A histidine on a strand, the only one in the chain, marked the site where an antibody Fv was modelled against the thiamine biosynthesis protein ThiS from Bacteroidales.

Target sequence: MTVKLNDAPHTVPENTSMAAFIAGLGLEPQGIAVAVNYEVLPKETWADVLLSDNMDILLIQAVSGG

Starting Fv: VH: EVQLVQSGAEVKKPGESLKISCKGSGYTFTVYSVGWVRQMPGKGLEWMGIILPEISYTRYSPSFQGQVTISADKSITTAYLQWSSLKASDTAMYYCARPDPETRGGFYHWGQGTLVTVSS VL: DIVMTQTPLSSPVTLGQPASISCRSSQSVLHSDNIYLLYWLQQRPGQPPRLLIYEASNRASGVPDRFSGSGAGTDFTLKISRVEAEDVGVYYCMQSLFLPSTFGGGTKVEIK

Folding the sequences together gives this model.
């Protein structure tokens, strides 16, 4: 299935959690924030949030921008 | 087609600075991470660190923290690995590679490598 | 850091015979969604590494079916069912569950 990360498409396996997606980018949760539908997802929920086709995901630097 | 094209081989002396490059094409560069991997002559692979250009998120292996700088220039879709003062022990092949969420972070795409030789 | 231990260091093999390479991680590499973030790479002489196997057992695109990966917990195996001349090289396991990502020390496959 395909999701959008900051308006760019990414192909991911079916049944991918947000936690697995972030790991698939090679990242750790520290220093980043994730929003879906303009709402920030608490990091502790990432493993329980499954990605859906055409989901709009916003990746934000949590430390360096302010 | 995804490609990672690295800058050419370098021959340097100890104490000199160096910045090598990895140009990504065929994908949206800013939203995929770029990793750097060292291979010393006759040795195995070592993960050095990673950058996600969109937010300038950078992480280093503890072995390389403070030894190198990883950066990116989004306008020319290029990641960099940089030394302020090279040592003879920096002689190695350096690869860039892109983790792929489709393989859950497997390095599916690799650059061709940049050989760095540091000798008197 | 997770230590990845490969055995053997060298595997001389007669053409057409099987090869088996072991990788042991110092702790589990199982992600919370029940997939192993465990990979096998091939490096032919003079070439960059190539992804062979991801998620412990899935072949990457273009990888021949004589390559297979298996394992669970902390013990993983790469098998080549019938070694061919083009299979000469060094094979690495890798984990990406925890940063820094870490590689095994490599196993050299060569024709005897």
């Amino acid at each position: 299935m395909t999701v959008k990360l900051n308006d760019a498409p990414h192909t991911v396996p079916e049944n991918t959690s947000m936690a697995a997606f972030i790991a698939g980018l090679g990242l750790e949760p520290q220093g980043i924030a994730v929003a879906v539908n303009y709402e920030v997802l608490p990091k502790e929920t990432w493993a329980d949030v499954l990605l859906s086709d055409n989901m709009d995901i916003l990746l934000i630097q949590a430390v360096s921008g302010g | 087609e995804v490609q990672l094209v690295q800058s050419g081989a370098e021959v340097k002396k100890p104490g000199e600075s160096l910045k090598i490059s990895c140009k990504g094409s065929g994908y949206t560069f800013t939203v995929y991470s770029v990793g750097w991997v060292r291979q010393m002559p006759g040795k195995g692979l070592e993960w050095m660190g990673i950058i996600l250009p969109e937010i300038s998120y950078t992480r280093y292996s503890p072995s390389f923290q403070g030894q190198v700088t990883i950066s990116a220039d989004k306008s020319i879709t290029t990641a960099y690995l940089q030394w302020s003062s090279l040592k003879a022990s920096d002689t190695a092949m350096y690869y860039c590679a892109r983790p792929d969420p489709e393989t859950r972070g497997g390095f599916y795409h690799w650059g061709q490598g940049t050989l760095v030789t540091v000798s008197s | 850091d997770i230590v990845m231990t490969q055995t053997p260091l060298s595997s001389p093999v007669t053409l057409g015979q099987p090869a088996s390479i072991s990788c042991r991680s110092s702790q589990s590499v199982l992600h919370s969604d029940n997939i192993y973030l465990l990979y096998w790479l091939q490096q032919r002489p003079g070439q960059p590494p190539r992804l062979l196997i991801y998620e412990a057992s899935n072949r990457a695109s273009g990888v021949p079916d004589r390559f297979s990966g298996s394992g669970a917990g902390t013990d993983f195996t790469l098998k080549i069912s019938r070694v061919e001349a083009e299979d000469v090289g060094v094979y690495y396991c890798m984990q990406s569950l925890f940063l820094p990502s870490t590689f095994g020390g490599g196993t050299k496959v060569e024709i005897k």

Nothing here was measured: the structures were predicted, and each mutation was judged by how the prediction model scored the interface. Numbering is sequential along each chain. Antibody residues carry VH or VL, and residues without a prefix belong to the target.

In the starting model, VH V31 and VH Y32 of CDR-H1 lay against that histidine, H10. CDR-H3 covered F21, G24 and L25 at the end of a helix, while CDR-H2 followed the loop from G26 onward and reached the strand from L59 to Q61. The light chain met A19, A20 and E28.

Round 1 made VL L99S in CDR-L3, and predicted affinity rose, so this variant became the incumbent. The leucine had rested against E28 and formed a backbone hydrogen bond with it; serine kept only the packing. Elsewhere, VH R59 gained packing against E28 and VH R104 gained packing and a hydrogen bond with T16, while VL H31 left A20. A small polar residue may suit the surroundings of a glutamate better than leucine, though the benefit could also have been indirect.

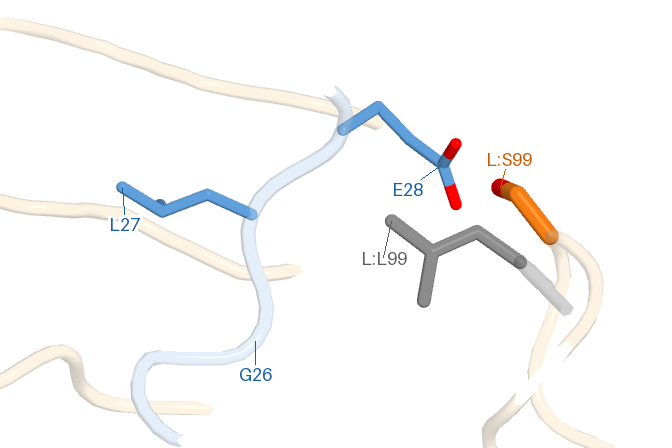
VL L99S beside G26, L27 and E28, with the old side chain in gray, the new one in orange and target residues in blue. The close-ups each come from a single predicted structure, whose polar contacts are dashed; the description keeps to bonds found in a majority of the models.

In round 2, VH R59H in CDR-H2 underperformed the incumbent in silico and was dropped. Histidine lay against E28 as arginine had, but VH I55 lost its backbone hydrogen bond to Q61 and VH R104 lost its hold on T16. Being shorter and mostly uncharged, histidine was probably a poorer partner for the acidic E28.

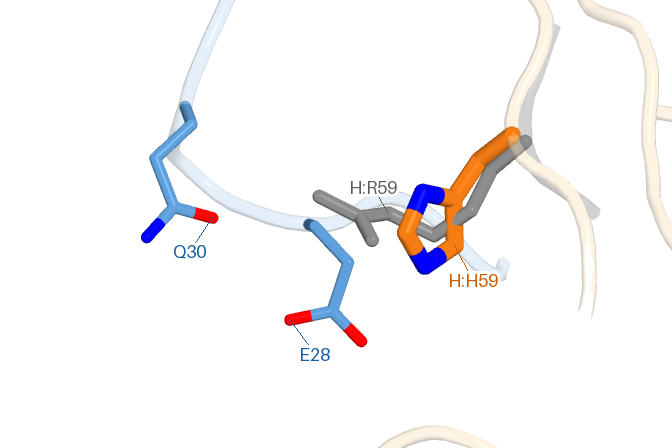
VH R59H with target residues E28 and Q30.

Round 3 tried VL D33N in CDR-L1, and predicted affinity fell sharply, leaving the incumbent in place. The aspartate had formed a hydrogen bond with S17, whereas the asparagine variant could not be placed on the target with confidence. The two side chains are nearly the same size, which suggests that the charged carboxylate mattered, perhaps as the stronger hydrogen bond acceptor.

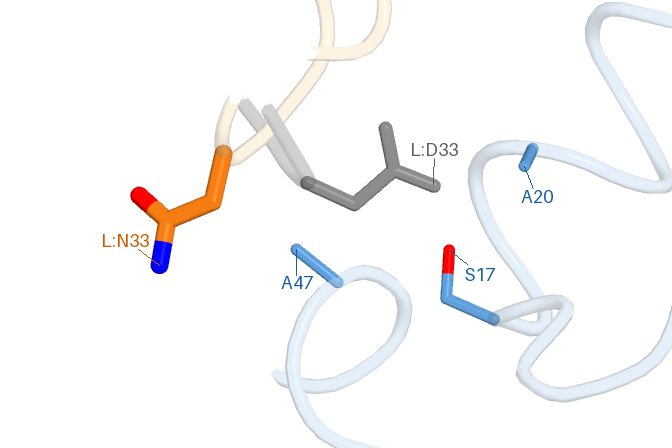
VL D33N laid onto the earlier design's pose, with S17, A20 and A47.

The neighbouring mutation VL S32W, in round 4, was far inferior by the score and was discarded. Serine had only grazed A47, and with tryptophan the model found no reliable pose. There may have been too little room for an indole between CDR-L1 and the target.

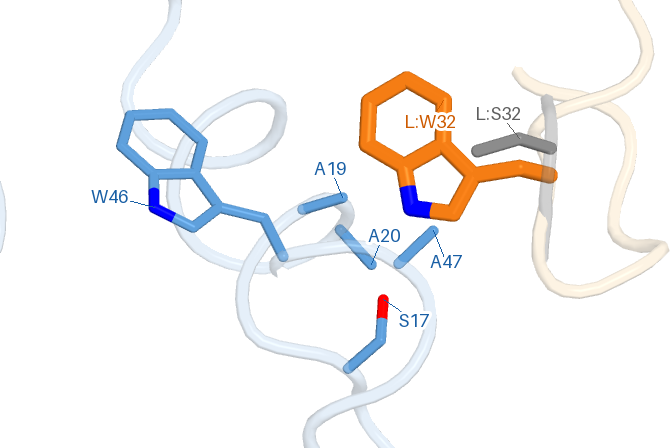
VL S32W superimposed on the earlier design's pose, near S17, A19, A20, W46 and A47.

With VH V31Y in round 5, predicted affinity decreased, and the valine stayed. It had fitted against A8 and H10 and made a backbone hydrogen bond to H10. Tyrosine instead lay on H10 and T11 without that bond, and the pose shifted. VH P99 now reached G26, VL H31 reached P29 and VL F98 reached Q30, but VH T28 came off A8, VH Y32 off H10 and VH L52 off L27. The larger ring seems to have pushed CDR-H1 out of its fit along the strand.

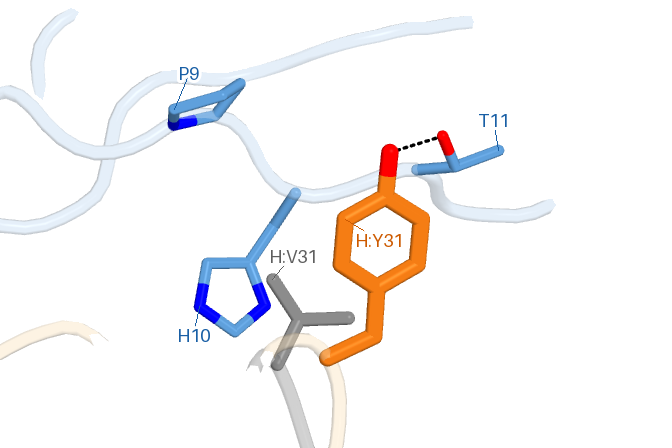
VH V31Y with P9, H10 and T11, the old binder laid onto the new pose.

Round 6 introduced VL S101W in CDR-L3, which outperformed the incumbent in silico and was carried forward. Serine had made no consistent contact with the target, while tryptophan reached G26. Glycine has no side chain to shield its backbone, so it plausibly offered a flat surface for the broad ring to cover.

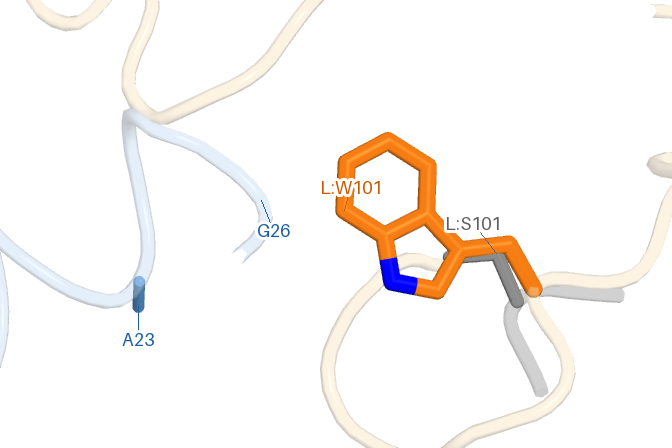
VL S101W with target residues A23 and G26.

VH T30D, in round 7, was predicted to be harmless but brought no gain and was not kept. Neither threonine nor aspartate engaged the target steadily from this CDR-H1 position, which probably explains why the added charge made little difference.

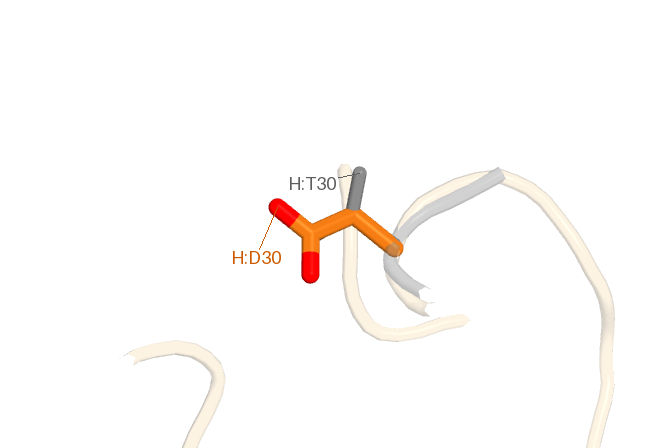
VH T30D, with no target residue near enough to be drawn.

Round 8 placed the same substitution two residues earlier, as VH T28D, and it was predicted to be harmful, so the incumbent stood. Both side chains lay against A8, but over in CDR-H3, VH R104 lost its packing on P13 and its hydrogen bond to T16. A carboxylate may be a poor neighbour for the alanine methyl group, although the local contacts did not explain the distant losses.

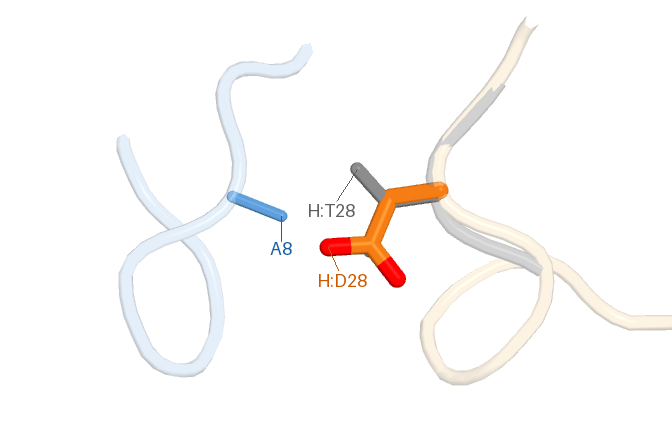
VH T28D next to target residue A8.

In round 9, VH Y32P underperformed heavily in silico and was rejected. The tyrosine had leaned on H10 and formed a hydrogen bond with the backbone of P9; the proline variant gave no trustworthy pose. Losing the aromatic side chain was a likely cause, and proline may also have distorted CDR-H1.

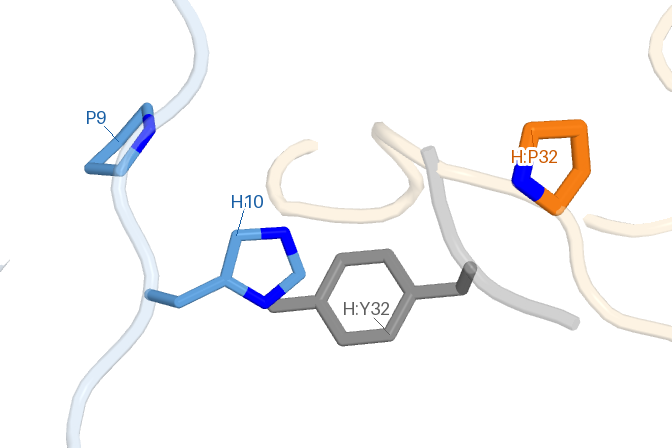
VH Y32P with target residues P9 and H10.

Round 10 made VH P99I in CDR-H3, and predicted affinity increased, so the mutation joined the incumbent. Proline and isoleucine both rested on L25, and the contacts alone did not account for the gain. The branched hydrophobic side chain may have fitted the leucine more closely, or removing proline may have let the loop settle.

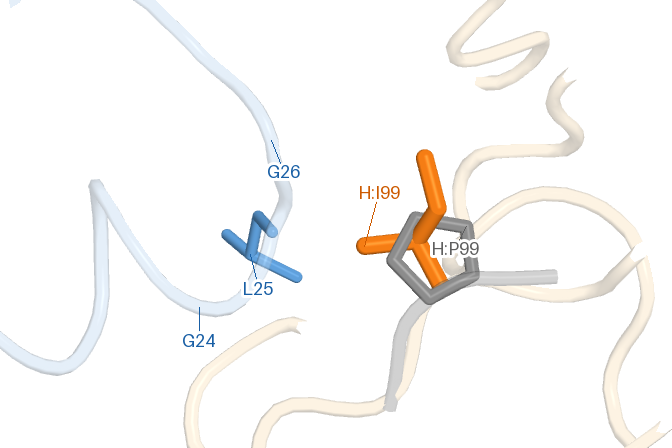
VH P99I beside G24, L25 and G26.

The adjacent mutation VH D100S, in round 11, was far inferior by the score and was set aside. Aspartate and serine each only brushed G24, leaving the drop unexplained by target contacts. One possibility is that the aspartate helped hold CDR-H3 in shape.

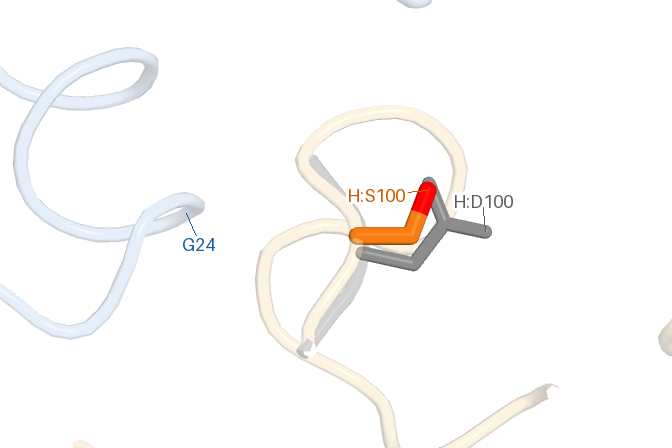
VH D100S with target residue G24.

Round 12 tested VH S33E in CDR-H1, and predicted affinity fell steeply, so serine was retained. It had formed a hydrogen bond with the backbone of L25, and with glutamate no dependable complex emerged. A long, charged side chain probably could not fit so close to the target's main chain, nor could it donate a hydrogen bond as a hydroxyl can.

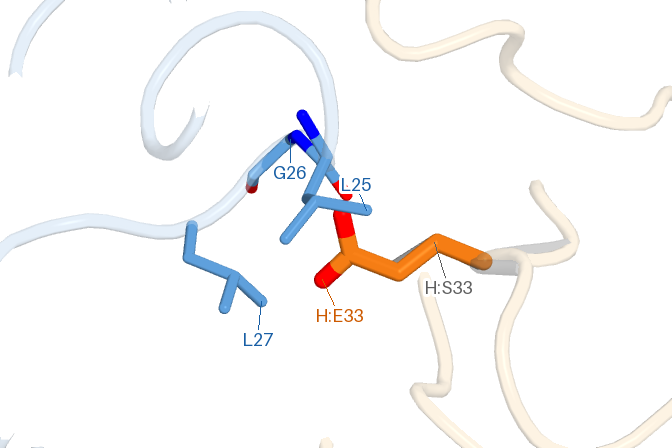
VH S33E laid onto the earlier design's pose, with L25, G26 and L27.

With VH S56K in round 13, predicted affinity was essentially unchanged, and the incumbent remained. Serine and lysine alike made only glancing contact with Q61, suggesting that this CDR-H2 position sat at the rim, with space for a longer side chain.

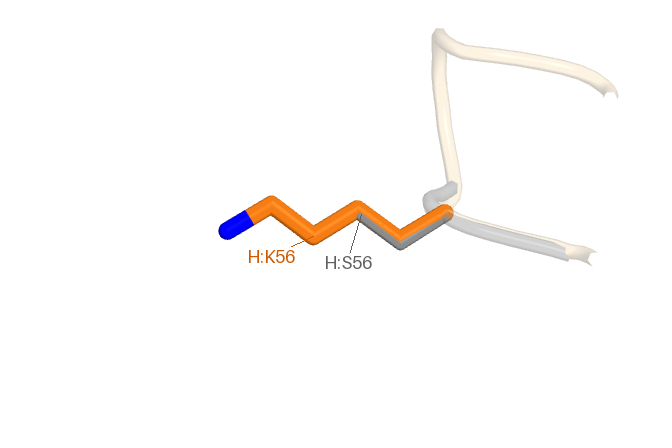
VH S56K, with no target residue close enough to appear.

Round 14 returned to CDR-L1 with VL S32D, which was about level with the incumbent by the score and was not adopted. Aspartate settled against A47, which serine had scarcely reached, but the closer contact brought no evident benefit. Set beside the tryptophan result, this suggested that the position tolerated a negative charge but not great bulk.

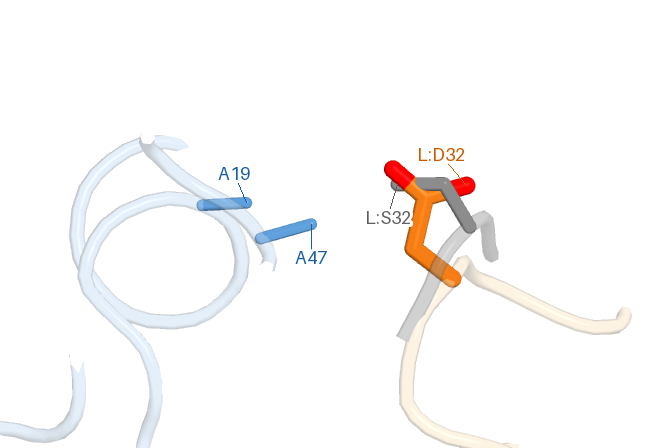
VL S32D with target residues A19 and A47.

In round 15, VH Y32E was predicted to be very harmful and was not kept. Glutamate hardly reached H10, against which tyrosine had packed. VH P101 also lost contact with F21, although VL H31 regained A20. Since both glutamate and proline fared badly here, the simplest inference was that the tyrosine side chain itself mattered.

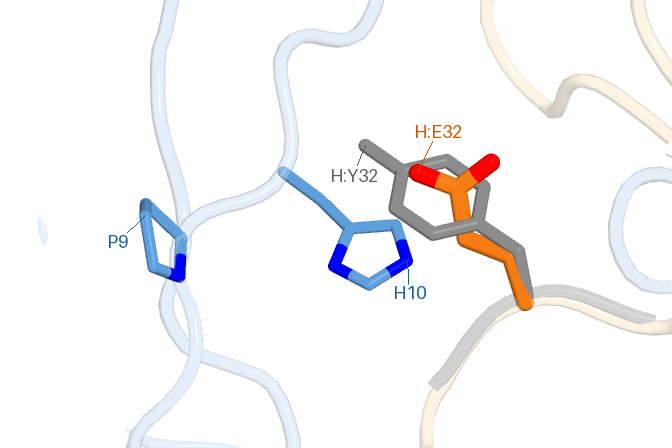
VH Y32E beside P9 and H10.

The best design overall was VL L99S + VL S101W + VH P99I. It far outperformed the start in silico, and its interface was predicted with moderate confidence.

Final Fv: VH: EVQLVQSGAEVKKPGESLKISCKGSGYTFTVYSVGWVRQMPGKGLEWMGIILPEISYTRYSPSFQGQVTISADKSITTAYLQWSSLKASDTAMYYCARIDPETRGGFYHWGQGTLVTVSS VL: DIVMTQTPLSSPVTLGQPASISCRSSQSVLHSDNIYLLYWLQQRPGQPPRLLIYEASNRASGVPDRFSGSGAGTDFTLKISRVEAEDVGVYYCMQSLFSPWTFGGGTKVEIK

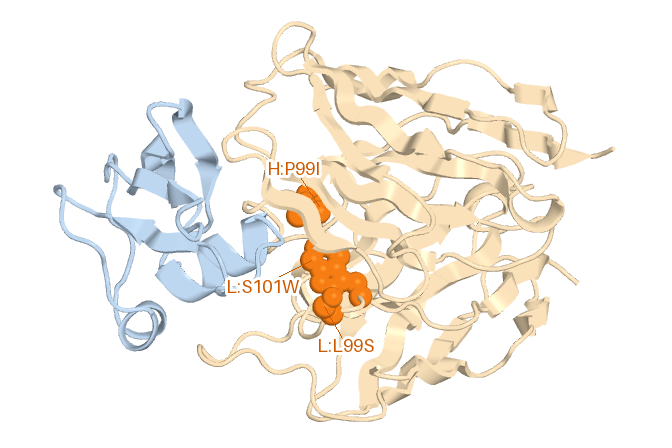
The whole final complex, with the target in pale blue, the binder in pale orange and side chains that differ from the start as orange spheres.

Taken together, the predictions favored a binder that covered the end of the helix and the following loop, with isoleucine at VH 99 against L25, tryptophan at VL 101 over G26 and a small hydroxyl at VH 33 for the L25 backbone. Near E28, they preferred arginine to histidine at VH 59 and serine to leucine at VL 99. Along the strand bearing A8 and H10, they favored neutral threonine at VH 28, compact valine at VH 31 and tyrosine at VH 32. Aspartate was preferred at VL 33, facing S17, and at VH 100 despite its scant contact. VH L52, VH I55, VH Y57 and VH P101 supplied further hydrophobic packing in the model but were never varied.

The changes to avoid, by these predictions, were large rings at VH 31 or VL 32, acids at VH 28, VH 32 or VH 33, proline at VH 32, and the loss of either aspartate. The peripheral positions VH 30, VH 56 and VL 32 each accepted the charged residue tried there, with no predicted gain.